# Designing a minibinder against Immunity protein 49

The starting design is a 90-residue minibinder with three helices. Its target is Immunity protein 49 from Actinomycetes, possibly just one domain of it.

Target sequence: MRTRAAHVDRHEYPTGDVPDTLEALGETADWIVDEFAGSPVLRPQALSTTLALAQQRCALDPRAAEFATWEAWVTAMQTGSALFAAATAPAGGSVTCRIKDRERVVPATGPEAHLNAGTWVTAFYLAMVCRANDRLRRLAEVPVSLLRGSGAVFDEYVYAWVGALQSFWLGRRDLGDRLVAAVDETAPEVRRHTDADADLVSQLLYPPMMLLYRVVRHDSAAFGTALTDALRRHRAYWTADEGRATSADGLVALGPLAMACLAHDQGLTVEVESDYLPRALLDRSWVGEYDT

Starting binder: MKKKSKKELEEILEEFQEKLDKLRKKAKDFFDKNESHDEVAEELEKLMKEFVKKFEKQAKKMKNKKAKKILMFLAFFIMKELESLVKMFM

A model of the two together, with the target as the first chain:
Amino acid sequence: MRTRAAHVDRHEYPTGDVPDTLEALGETADWIVDEFAGSPVLRPQALSTTLALAQQRCALDPRAAEFATWEAWVTAMQTGSALFAAATAPAGGSVTCRIKDRERVVPATGPEAHLNAGTWVTAFYLAMVCRANDRLRRLAEVPVSLLRGSGAVFDEYVYAWVGALQSFWLGRRDLGDRLVAAVDETAPEVRRHTDADADLVSQLLYPPMMLLYRVVRHDSAAFGTALTDALRRHRAYWTADEGRATSADGLVALGPLAMACLAHDQGLTVEVESDYLPRALLDRSWVGEYDT
Amino acid sequence: MKKKSKKELEEILEEFQEKLDKLRKKAKDFFDKNESHDEVAEELEKLMKEFVKKFEKQAKKMKNKKAKKILMFLAFFIMKELESLVKMFM
């Protein structure tokens, strides 16, 4: 039994139906990926479906030790990246993107509602977890104006956070200003959607910002403390009611995991243990074993 | 899943996406003008009821357990998107 304060147990998740769910989700994901280049109707479902498959695999493989689990996470990352590559491709043109085992020629789409700041952040986190540097560079170059042009409505702190992630990845000098702006703009008096789910902001959206700050300061102890806090907030959010507790969305703390992967690769000691942070994803166990 | 079932599901998804896109544009216009969103909320509730009815009708036609699960996943992801849109107006 562990006695260290730095451990966060993943909440219990019903696994009885997971094998059947994986089979059906796998078929659904294969269908949508096969139609990704040719179907504007199915393409918007690609990221949500492939991410759900990756999350469900972690119900039975909480350490992400299986190669098939790695493949699922890479596929989710690839669909997220491909959506934004298509959105930024010149009008009337196309872009070639690898998804699963083949290169796919995807027509340019321009901005679309599902290609918003929230989706971009998810895609960026996935690329960080998969160590997909070419995808991260491409995502970092997506103009914030494209995300604003999606038509989705977000508070400004979300766009400040996108900008901070982009500035971090591109090595821009304004990272500090953008990170401060993102944090300051989560304050209730600044947010335009003051009746937005306050738990969502405080427990899921804010903690990765503090984690990035601790990575930038290169402080392993402060990072570990912030990571433990982020995982406790994640657990609190996803166990607040039965609907959340039975959602696969809560099985992996994607934002904290992305920051832990970054910290690990930057040489910080990441001693917090949790199945919310699948060990093989954090440790790079499968990186290089499947083309990203 | 059978080709006929895939086509029927794609038609349902396309219809829903078109209606949802119209609502998103209307919602953005109201938000940009700092106007009431009561009308958009009413239209969204109507769309949710319409989608549930179409989903239930299609699910009753499907005898294949796996095909039903596939339909349930796609409907679930669309309903999550609807729930997110409702939260923007709450």

All structures here are modelled, and every verdict on binding is a computed judgment of the interface, not a measurement.

The binder sits on the target through helices 1 and 3. Its Met1, Lys6, Leu9 and Glu10 gather around target Trp31, while its Arg24, Lys28 and Phe31 reach target loops. On helix 3, Ile70, Phe73, Leu74 and Phe77 lie against the target's helices, flanked by salt bridges from Lys66 and Lys80.

Each candidate is built on the best design so far, the baseline, and compared with it.

## Phe73Tyr + Met88Ile

Does Phe73Tyr + Met88Ile help, hurt or make no difference?

It is predicted to hurt. Binder Tyr73 keeps the packing on target Thr21, Ala24 and Leu25 and adds a hydrogen bond to Thr21, while binder Ile88 still touches target Val153. Elsewhere, binder Glu10 comes close to the like charge of target Glu35. The extra hydrogen bond does not secure a gain, and neither substitution can be blamed alone.

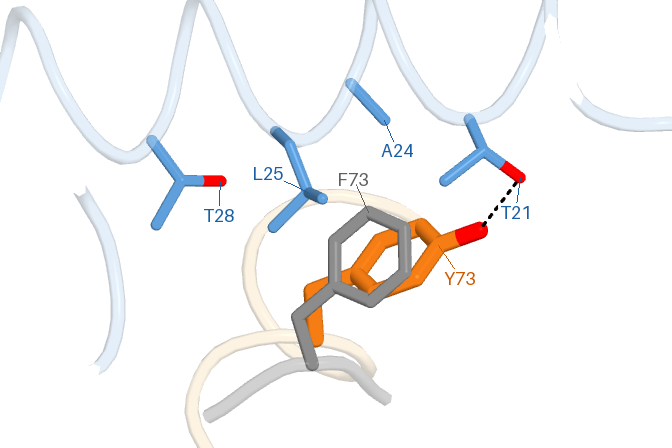
Phe73Tyr beside target Thr21, Ala24, Leu25 and Thr28, with the old side chain gray, the new one orange and target residues blue. Only one of the repeated predictions is pictured each time, with dashes for its possible hydrogen bonds; the text counts only contacts that most of the models share.

## Lys65Ile

Consider Lys65Ile. Does it raise, lower or preserve binding?

It lowers predicted binding. Binder Lys65 only grazes target Asp20, and isoleucine makes no lasting contact. Binder Lys66 also slips off target Ala24, and binder Glu10 again nears target Glu35. A positive charge may be useful near this acidic edge, though so faint a contact explains little.

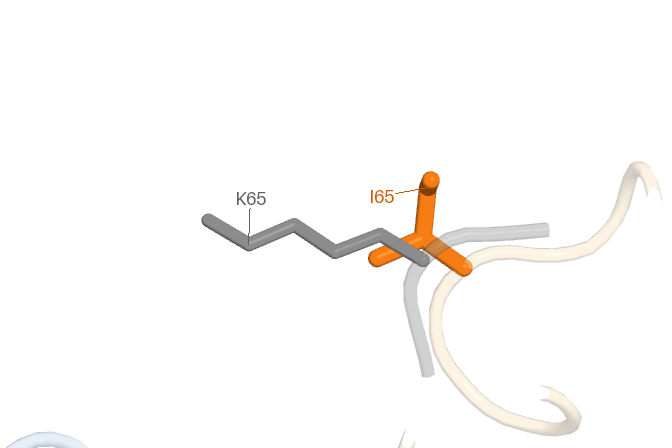
Lys65Ile, with the old binder laid onto the new pose and no target residue near enough to draw.

## Lys6Arg + Lys28Asn

Is it true that Lys6Arg + Lys28Asn would leave binding unaffected?

Yes, the modelled binding is essentially unchanged. Binder Arg6 rests on target Trp31 as lysine did, keeping a long, positive side chain there. The shorter binder Asn28 nearly loses touch with target Gly151, while binder Met1 gains a backbone hydrogen bond to target Glu27. The baseline stays.

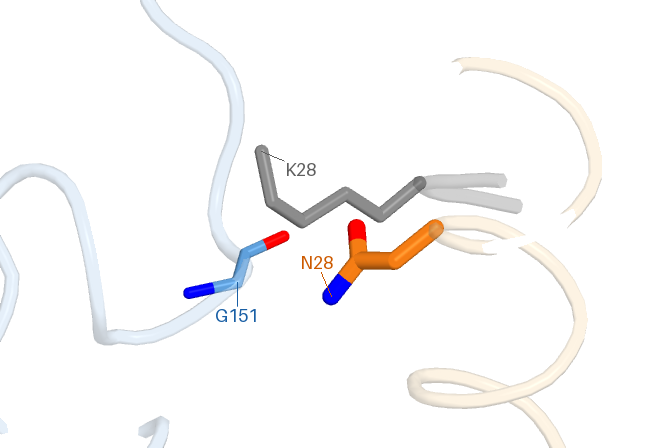
Lys28Asn beside target Gly151.

## Met1His + Lys6Glu

Which binds more strongly, Met1His + Lys6Glu or the baseline?

The baseline is predicted to be far stronger. Binder Met1 and Lys6 both lie against target Trp31, but the candidate cannot be placed reliably, so its contacts are unknown. Glutamate may be repelled by the acidic target helix bearing Trp31, or histidine may cover the ring less well than methionine.

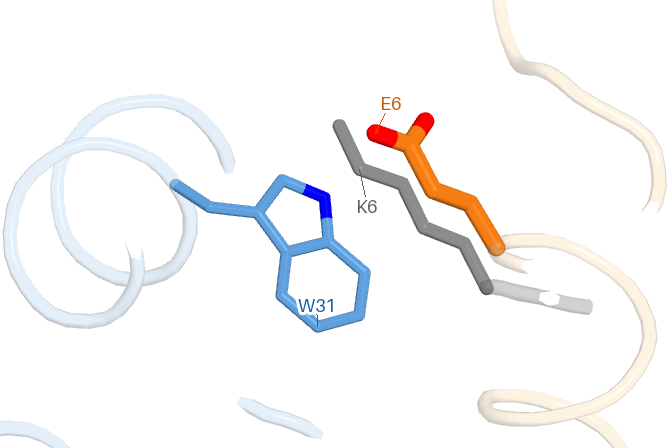
Lys6Glu with target Trp31.

## Glu10Lys + Phe31Tyr

Can Glu10Lys + Phe31Tyr be regarded as beneficial?

Yes, the prediction improves, and this becomes the baseline. Binder Lys10 keeps the packing on target Trp31 and Leu42, adds Val41, and forms a salt bridge with Glu35 and a hydrogen bond to Ser39. Binder Tyr31 stays on target Val153 and Arg192, trading contact with His193 for a backbone hydrogen bond to Arg192. Placing a positive charge beside the target's glutamate is a plausible cause, but the substitutions are not tested separately.

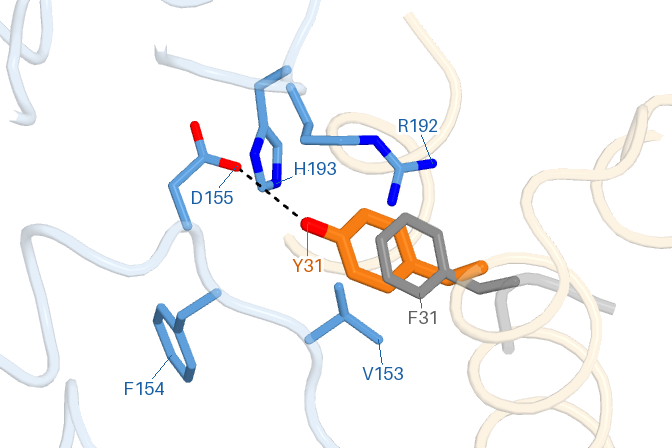
Phe31Tyr with target Val153, Phe154, Asp155, Arg192 and His193.

## Gln17Lys

How does Gln17Lys rate: helpful, harmful or neutral?

It is computed to be harmful. Binder Gln17 hydrogen-bonds to the backbone of target Val41, whereas lysine merely leans on that residue. Binder Leu74 also loses target Gln45. This spot seems to suit a neutral amide that can reach the backbone.

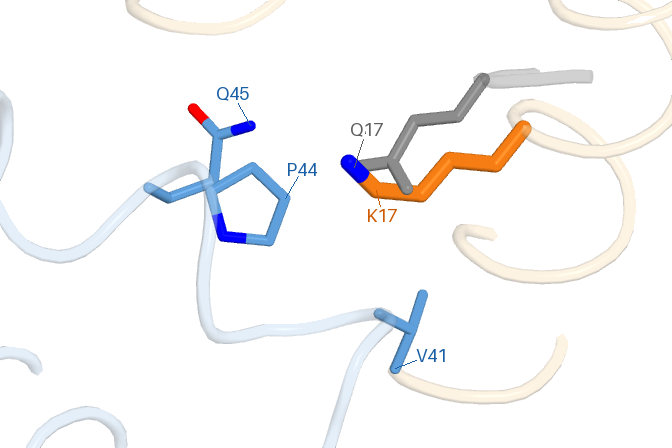
Gln17Lys near target Val41, Pro44 and Gln45.

## Arg24Val

Would Arg24Val raise, lower or preserve binding?

Binding is expected to fall. Binder Val24 keeps arginine's contact with target Ala113 and adds Gly151. On helix 3, however, binder Lys66 stops packing on target Glu27, and binder Leu74 leaves target Gln45. The local contacts do not explain the loss, though a short, branched side chain lacks arginine's reach and is less favorable in a helix.

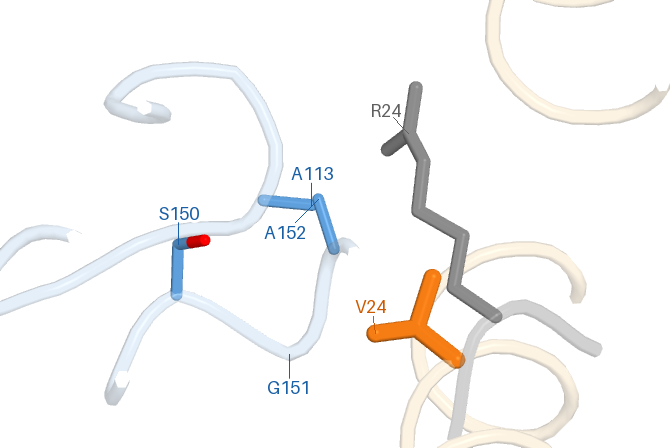
Arg24Val near target Ala113, Ser150, Gly151 and Ala152.

## Lys66Val + Lys80Arg

Is binding indifferent to Lys66Val + Lys80Arg?

Yes, it is predicted to stay about level, and the baseline is kept. Binder Val66 still lies against target Glu23, Ala24 and Glu27 but gives up the salt bridges to the glutamates. Binder Arg80 preserves the bridge to target Asp249. The charge at binder position 66 therefore looks dispensable, unless arginine makes up for its loss.

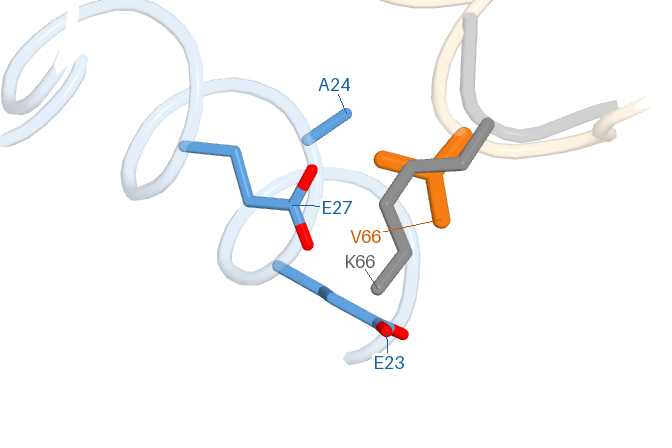
Lys66Val beside target Glu23, Ala24 and Glu27.

## Leu9Ile

Rank Leu9Ile against the baseline: which binds more strongly?

The candidate appears stronger in the model and becomes the baseline. Either side chain at binder position 9 packs on target Trp31, and far away, binder Met88 gains contact with target His193. Isoleucine's shape may fit the ring better, but the contacts alone do not show why.

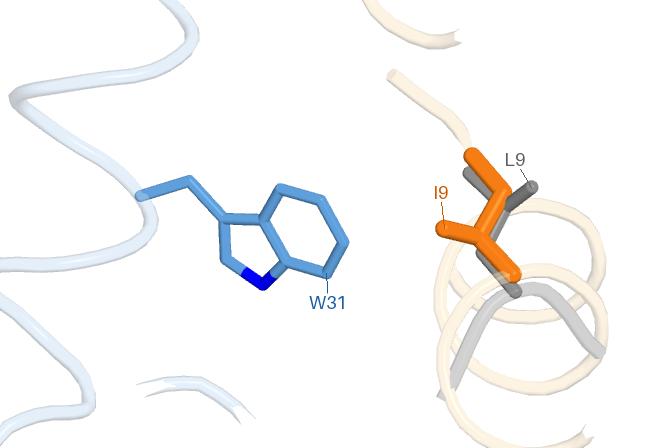
Leu9Ile against target Trp31.

## Lys28Leu + Ala41Gly

Does Lys28Leu + Ala41Gly benefit engagement of the target?

Yes, the predicted gain is large, and both are carried forward. Binder Lys28 touches target Gly151 and Val153, while leucine settles on Gly149 and Gly151. Glycines leave the backbone exposed, which may suit a nonpolar side chain lying close against it. Binder position 41, on helix 2, has no stable target contact before or after.

Helix 1 contacts also shift. Binder Gln17 gains packing on target Val41 and Pro44, and binder Leu20 on target Ala113, while binder Lys10 leaves target Leu42 and binder Tyr31 leaves target Arg192. Either substitution could contribute.

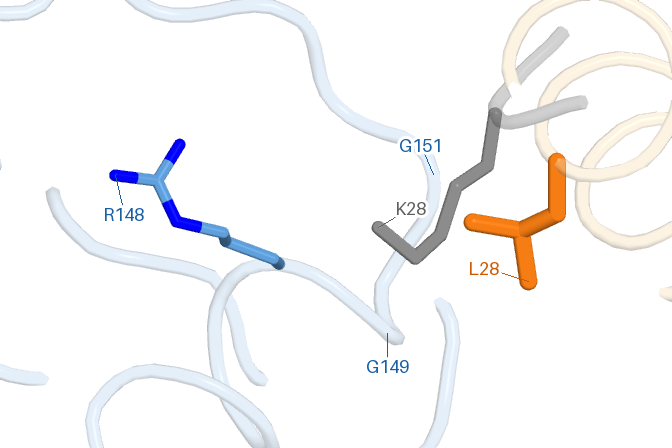
Lys28Leu near target Arg148, Gly149 and Gly151, with the old binder laid onto the new pose.

## Lys69Asn

Does Lys69Asn help, hurt or do neither?

It hurts the computed binding. Lysine and asparagine at binder position 69 both touch target Ala24. Elsewhere, binder Tyr31 loses target Val153, although other contacts form, including a hydrogen bond from binder Lys10 to target Ser39. These mixed changes give no clear cause, but lysine's charge may suit the acidic target helix.

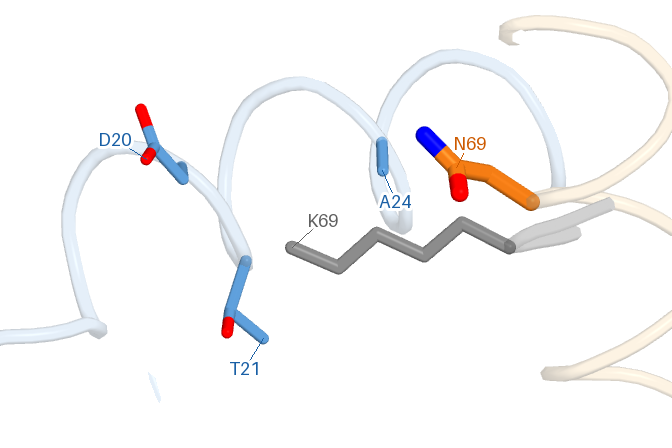
Lys69Asn near target Asp20, Thr21 and Ala24.

## Met90Arg

Take Met90Arg. Is binding raised, lowered or preserved?

It is preserved, by prediction. Neither side chain at the binder's last position holds a contact with the target, which probably explains the tolerance. The baseline stays.

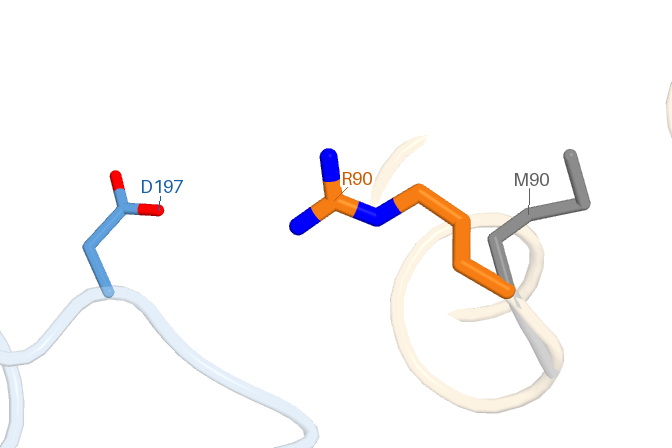
Met90Arg with target Asp197.

## Met48Ala + Phe55Tyr

Is it true that Met48Ala + Phe55Tyr would leave binding as it is?

No, predicted binding drops sharply. Both positions are on binder helix 2 and have no persistent target contact in either design. Binder Met88 loses target Val153, while binder Lys10 gains target Leu42, among other shifts. Shrinking one hydrophobic residue and adding a hydroxyl to another may disturb the core supporting the binding helices.

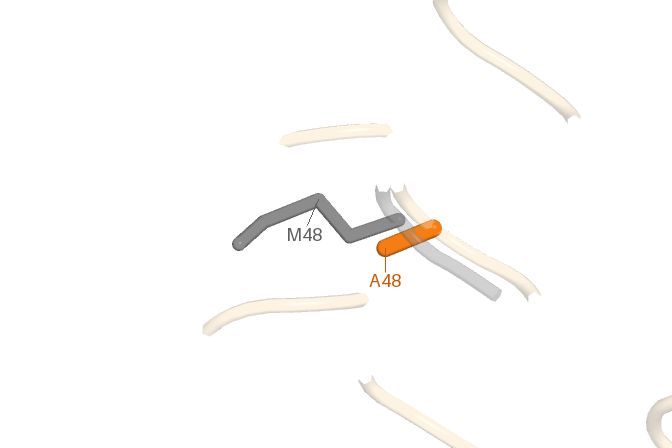
Met48Ala, with no target residue close enough to draw.

## Lys66Thr + Leu71Ala

Which is the stronger binder, Lys66Thr + Leu71Ala or the baseline?

The baseline, by a wide predicted margin. Binder Thr66 touches target Ala24 but loses the salt bridges to Glu23 and Glu27. Binder Lys65 picks up a bridge to target Asp20, and binder Ile78 leaves target Gln45. Binder position 71 has no steady contact either way.

Because the Lys66Val candidate gave up the same bridges without predicted cost, lost charge alone is an unlikely explanation. Alanine may weaken the binder's internal packing, or threonine may fit worse than valine.

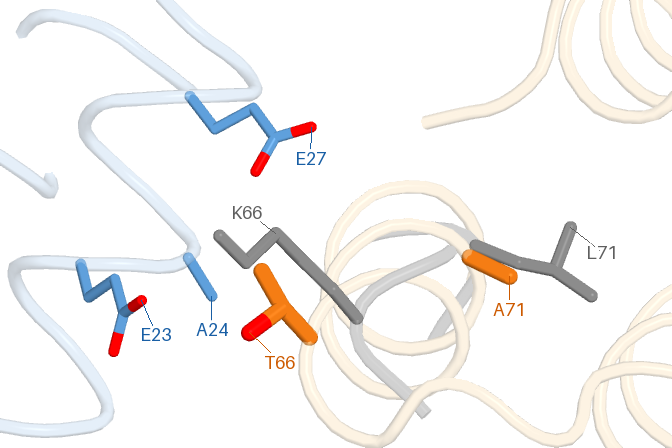
Lys66Thr + Leu71Ala, with target Glu23, Ala24 and Glu27.

## The final design

The best design carries Leu9Ile + Glu10Lys + Lys28Leu + Phe31Tyr + Ala41Gly. It is predicted to bind far better than the start, with a confidently modelled interface.

Final binder: MKKKSKKEIKEILEEFQEKLDKLRKKALDFYDKNESHDEVGEELEKLMKEFVKKFEKQAKKMKNKKAKKILMFLAFFIMKELESLVKMFM

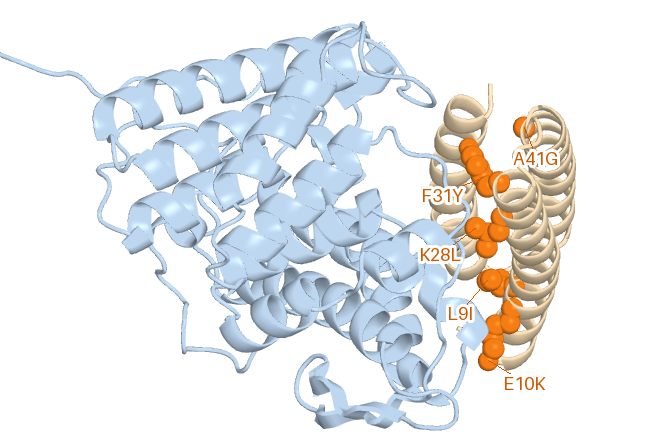
The final complex, with the target pale blue, the binder pale orange and side chains that differ from the start as orange spheres.

## What this target wants

On binder helix 1, the predictions favor surrounding target Trp31 with Met1, Ile9 and a long positive residue at position 6, with Lys10 paired to target Glu35. They favor binder Gln17 bonding to the backbone of target Val41, and binder Arg24, which in the final model bonds to the backbone of target Gly149. The best design also puts binder Leu28 on the target's glycines and binder Tyr31 on target Val153.

On helix 3, it keeps the hydrophobic strip of Ile70, Phe73, Leu74 and Phe77, with Met88 on the target's Val153 loop. Lysine is favored at binder positions 65 and 69, and either lysine or arginine at position 80 can pair with target Asp249. Binder positions 66 and 90 appear more forgiving.

The predictions argue against acidic residues near the target's Trp31 and Glu35. They also suggest caution in altering binder Met48, Phe55 and Leu71, which may support the interface without touching the target.